The target is a KGK family protein from an unclassified Synechocystis.

Target sequence: MDKRQLLNPEDVVSVTDSDKICINHKTFTVQELLGAFFTKWFNSDIGKRWLFEGTECQYLAPGKLWKKGKIKISLEFIPDEAESPLDEIRREMAEN

Starting nanobody, numbered sequentially rather than by an antibody scheme: QVQLAESGGGLVQPGGSLRLSCSASGGTSSLFNMGWYRQAPGKQRELVASIAVFDPSLTNYADSVKGRFTISRDNVEKRVYLEMNNLKPEDTAVYYCNAVDMYGDYWGQGTQVTVSS

Co-folded model of the target and the binder:
């Protein structure tokens, strides 16, 4: 089951102080972080396409045909492995 | 719509200083970057300096202006400044204020800076 998700611009992320990057604070929205990346490293028309609008491309998966579309940089949230409701119930029953 | 107004351009001798100002008005709450670009006759418009709206310590400078130009912003208003020191004839250009959000770029009409003896 795929639990990974792309984040939306208004979603909020908090990291530890030691993992801060580009922004000098540890809690930020996705758009604040991507805006910081734009300012620091991607400050150009090309950079704006890669970070926000998408840039024109062709995509090829092995064994498939070329598809036209756009590609851009996005943030992906990777949740920790979640316990199923059954695992939680089993643990509580074993402890009692 | 975001509207940008520049001021502070003019004629100055080599080694002189100028301070450009730009104010943003209209739907500015989602801006994340403001900055200055310049264009000399026959050349492409190029970045001079930019600053993150939410973090004034986060800046970017063209190599040709590092150590001579400083970008800063007003903490209260959407206003940015470009302090230009030790100006050289090659700094002669029209300077444009630029602002960016996730939906578009916005540009001022430009202000002429001329460095000549």

Every structure and binding outcome here comes from computation, not from experiment.

## Design 1: N33I

The binder's N33, in CDR1, lay against target F38 and hydrogen-bonded to T39. With isoleucine there, the design underperformed the starting baseline in silico. No reliable pose emerged, but isoleucine's inability to make that hydrogen bond is a plausible cause.

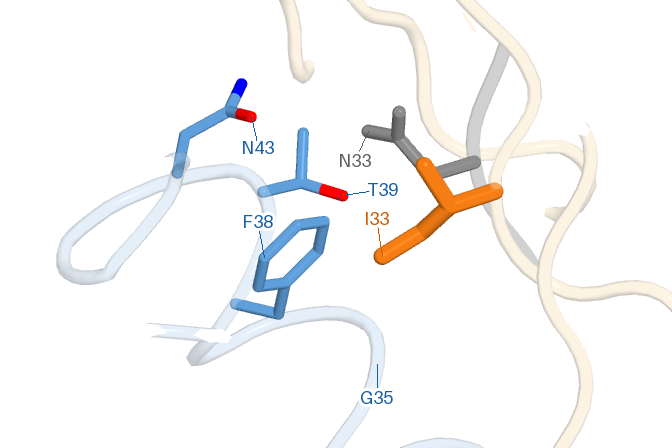
N33I, with the old side chain in gray, the new one in orange, and target G35, F38, T39 and N43 in blue. These views use one predicted model apiece and draw its polar contacts as dashes; only those that persist from model to model count as bonds in the text.

## Design 2: M102N and G104Q

In CDR3, M102 rested on target P9, Q31 and F52, while G104 had no lasting partner. Swapping them for asparagine and glutamine sent computed binding down. The binder could not be placed with confidence. Losing methionine's nonpolar reach may have mattered, though the swaps cannot be separated.

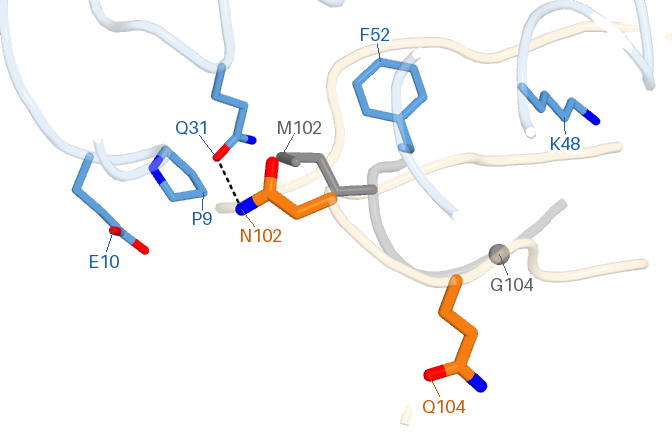
M102N and G104Q with target P9, E10, Q31, K48 and F52.

## Design 3: G104H

The binder's unengaged G104 was swapped alone for histidine. Predicted binding stayed level, and the baseline stood. The ring found no steady partner either, which probably explains the indifference.

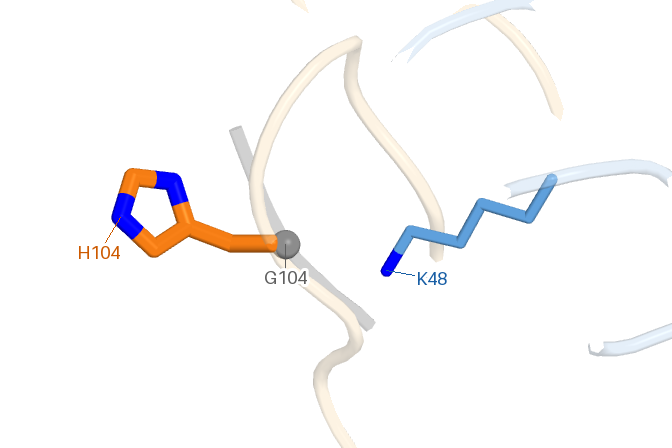
G104H with target K48.

## Design 4: G104D

Aspartate went into the same free position. The modelled interaction was about as strong as before, so glycine stayed. D104 only grazed target K48, apparently too little for useful charge pairing. Elsewhere, binder V100 gained contact with that lysine, while binder F54 left target I23 and A36.

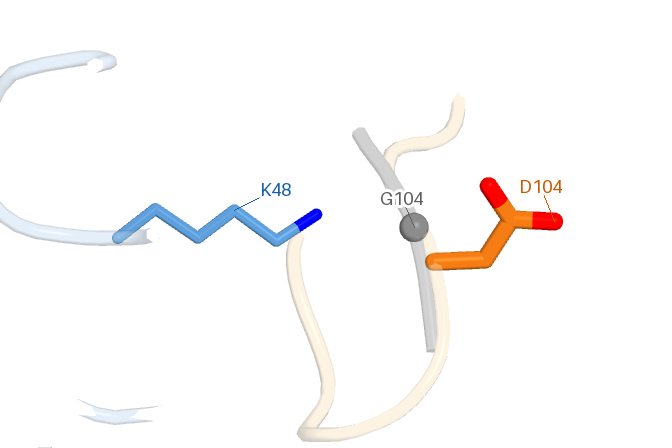
G104D with target K48.

## Design 5: D55Q

D55, in CDR2, merely skimmed target C22, I23 and N24. Its glutamine replacement was predicted to bind more tightly, and D55Q entered the baseline. Q55 hydrogen-bonded to the backbone of target C22 and N24 and settled against I23 and N24, although binder F54 lost target I23 and A36. Glutamine is longer, neutral and able to donate hydrogen bonds, which likely suits this loop's backbone.

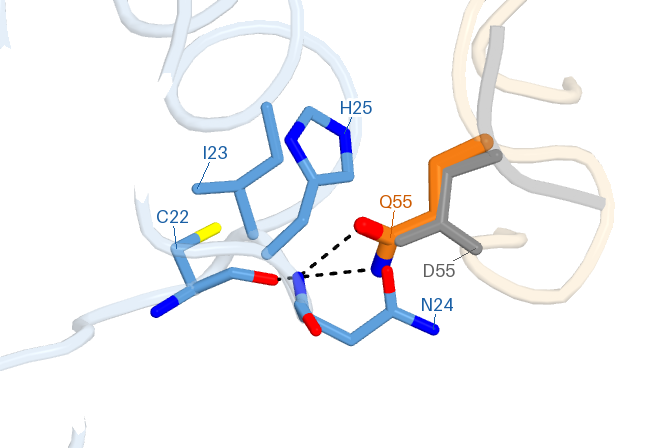
D55Q with target C22, I23, N24 and H25.

## Design 6: S50G

Glycine replaced S50, a CDR2 residue hydrogen-bonded to target N43. Computed binding went down. G50 scarcely reached target T39 and N43. Binder R45 gained a salt bridge to target D45, binder L58 met target C22, and binder N60 moved its hydrogen bond from the target's T39 backbone to that of K40. In this setting, those changes apparently did not repay the lost hydroxyl.

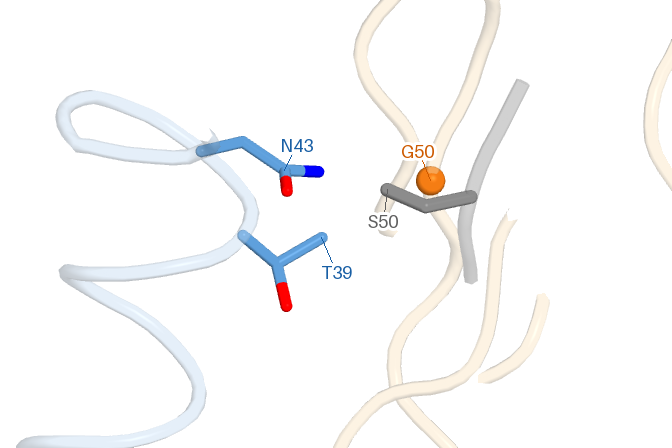
S50G with target T39 and N43.

## Design 7: D105A

D105, in CDR3, lay against target K48 and formed a salt bridge with it, but also sat near the like-charged target D45. Trimming it to alanine weakened the modelled interaction. A105 still touched the lysine, suggesting that the bridge was worth more than relief from repulsion.

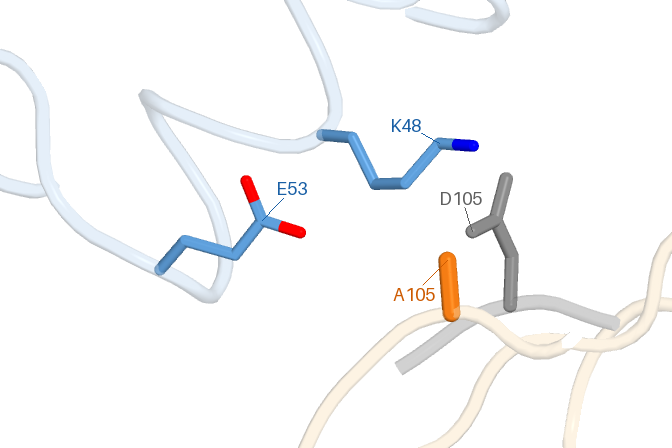
D105A with target K48 and E53.

## Design 8: N33D and L58T

Aspartate replaced binder N33, the partner of target F38 and T39, and threonine replaced CDR2's L58, which covered target A36, T39 and K40. Computed binding fell sharply, and no trustworthy pose remained. Burying a charge or shrinking a nonpolar contact could each be responsible.

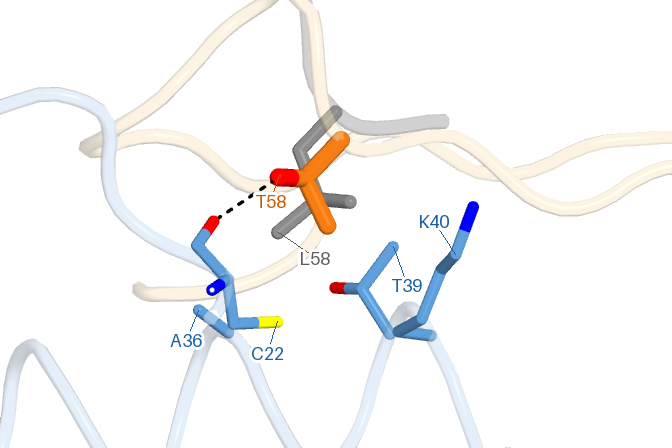
L58T with target C22, A36, T39 and K40.

## Design 9: L58F

Binder L58 alone became phenylalanine, at the same helical patch of target A36, T39 and K40. The design badly underperformed in silico. Without a dependable pose the reason is a guess, but a rigid ring may not fit where leucine did.

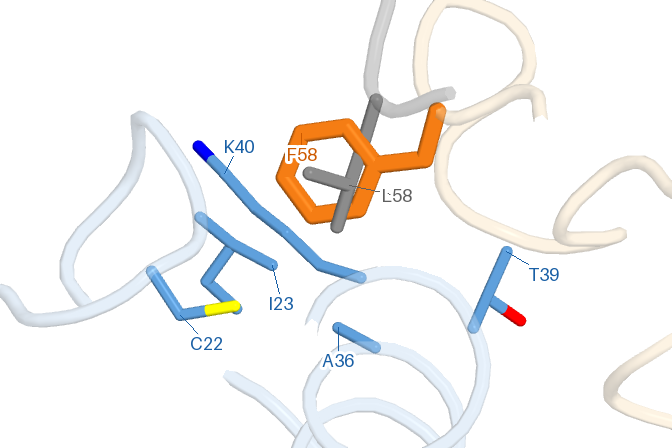
L58F with target C22, I23, A36, T39 and K40.

## Design 10: S50H

Binder S50, with its hydrogen bond to target N43, was swapped for histidine. This design was predicted to bind more weakly. H50 pressed against target F38, T39 and N43 and hydrogen-bonded to the T39 backbone. However, binder N60 lost its own bond to that backbone, and binder V100 lost target F38. The ring seems to have made contacts at its neighbours' expense.

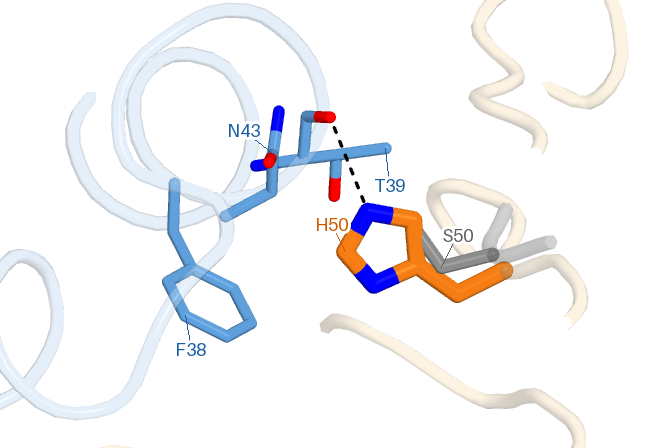
S50H with target F38, T39 and N43.

## Design 11: F32L

In the baseline, CDR1's F32 sat against target G35, F38 and F52. With leucine in its place the modelled interaction got stronger, and the swap was carried forward alongside D55Q. L32 touched target Q31, G35 and F52, while binder V100 picked up target F52 and binder M102 reached target L34. The smaller side chain may have let CDR3 settle onto this nonpolar surface.

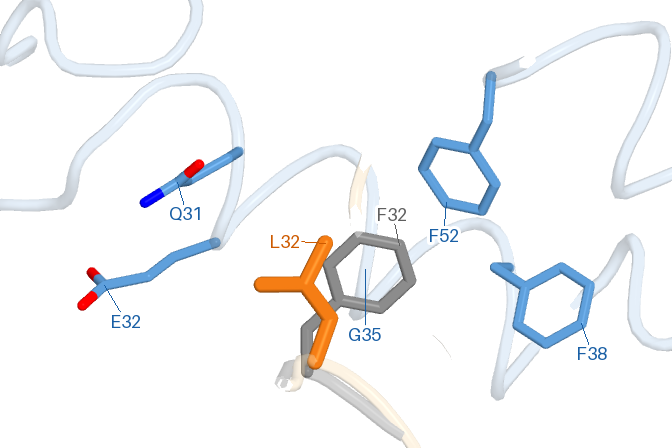
F32L with target Q31, E32, G35, F38 and F52.

## Design 12: A52G

The binder's A52, in CDR2, rested on target T39. Removing its methyl group lowered computed binding. G52 hardly met that threonine, binder Q55 lost its hold on target N24, and binder L58 came off target K40. The swap probably disturbed the seating of CDR2.

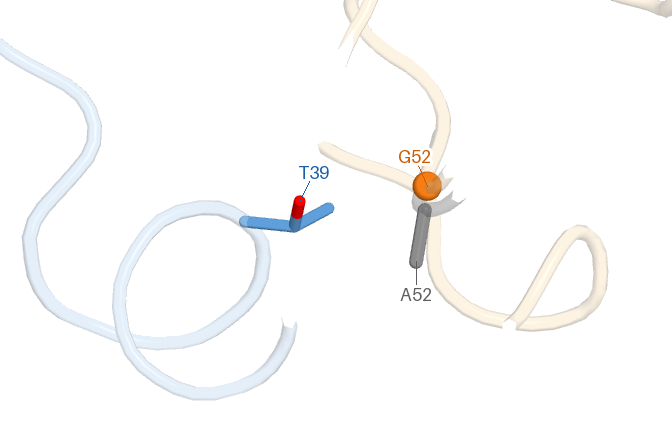
A52G with target T39.

## Design 13: S50G and A52G

The two glycine swaps were combined, removing both binder S50's hydrogen bond to target N43 and binder A52's methyl against target T39. The pair outperformed the baseline in silico and was kept, although each swap had underperformed alone.

The glycines made only glancing contact, and binder Q55 again lost target N24. New hydrogen bonds, however, ran from binder N33 to target N43, binder Y37 to target K48, and binder N60 to the target's K40 backbone. Removing both side chains may have let the surfaces seat differently. S50G alone had been tested before F32L, so that background could also have contributed.

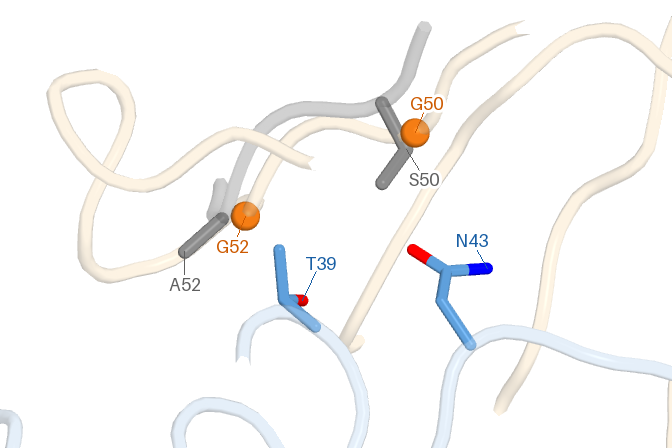
S50G and A52G with target T39 and N43.

## Design 14: F54W and L58P

Binder F54, against target E32, became tryptophan, and binder L58, on target A36 and T39, became proline. The modelled interaction got far weaker, with no convincing pose. Proline may have distorted CDR2, consistent with the other losses involving L58, but tryptophan's bulk cannot be excluded.

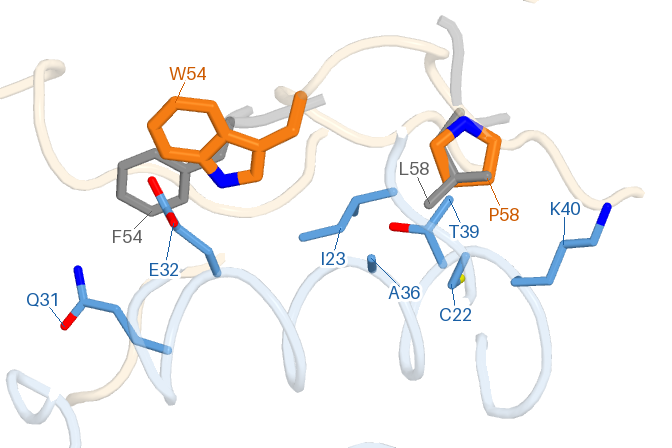
F54W and L58P with target residues including E32, A36, T39 and K40.

## Design 15: G50D and D105I

Aspartate replaced binder G50, which just brushed target T39 and N43. Isoleucine replaced binder D105, which paired with target K48 near the acidic D45 and E53. Computed binding dropped steeply.

D50 hydrogen-bonded to target N43, but binder N33 and L47 lost that residue, and binder N60 lost the target's K40 backbone. I105 touched target K48 and E53 without a salt bridge. Both crowding at position 50 and the missing charge pair are plausible causes.

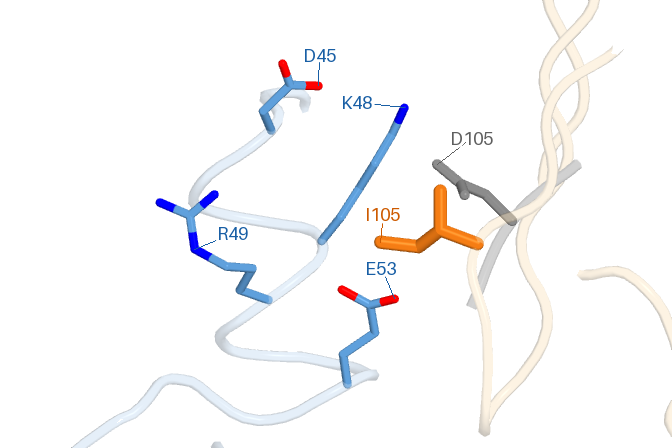
D105I with target D45, K48, R49 and E53.

## Design 16: F54I

Binder F54, still leaning on target E32, was swapped for isoleucine. The design was predicted to bind more weakly, so phenylalanine stayed. I54 touched the same glutamate, and the contacts do not explain the difference.

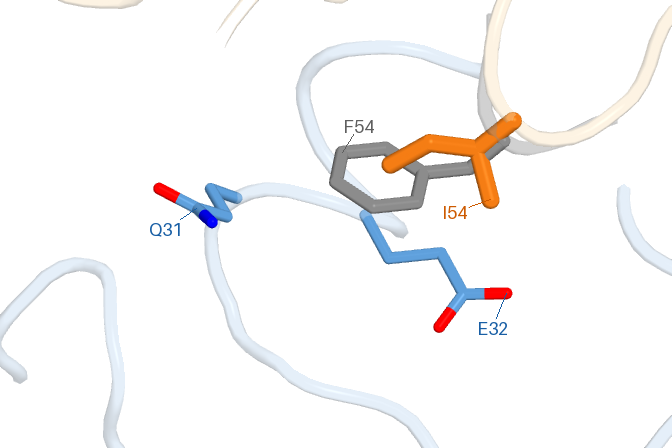
F54I with target Q31 and E32.

## The best design and what the predictions favor

Design 13, carrying F32L, S50G, A52G and D55Q, was the best overall. It far outperformed the start in silico, with moderate confidence in its modelled interface.

Final sequence: QVQLAESGGGLVQPGGSLRLSCSASGGTSSLLNMGWYRQAPGKQRELVAGIGVFQPSLTNYADSVKGRFTISRDNVEKRVYLEMNNLKPEDTAVYYCNAVDMYGDYWGQGTQVTVSS

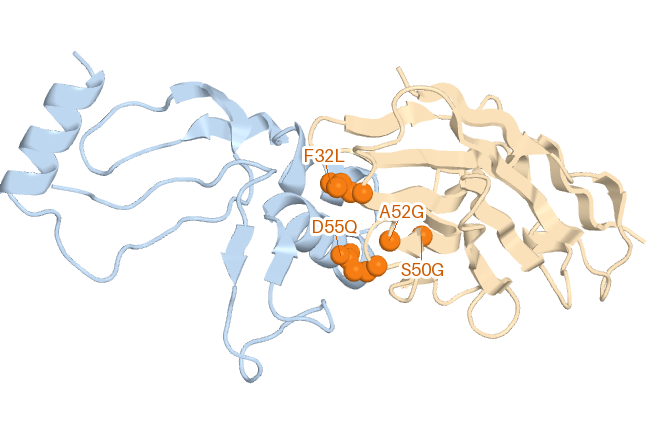
The whole final complex, with the target pale blue, the binder pale orange and side chains that differ from the start as orange spheres.

The predictions favor nonpolar cover for the target surface around L34, G35, F38 and F52, supplied by binder L32, V100 and M102. In CDR2 they favor L58 against target A36 and T39, phenylalanine over isoleucine at 54, and glutamine over aspartate at 55, beside target I23.

They also favor polar partners for target T39, K40 and N43, supplied by binder N33 and N60, with glycines at binder positions 50 and 52 taken as a pair. Target K48 is met by an acid, binder D105, and by hydrogen bonds from binder Y37 and N98, while target D45 pairs with binder R45. The roles of binder Y37, R45, N60, N98 and V100 rest on modelled contacts alone, since none was swapped.

The predictions argue against bulk at binder position 50, a lone glycine at 50 or 52, replacing N33 or L58, and removing the charge at 105. Histidine or aspartate at 104 made little computed difference.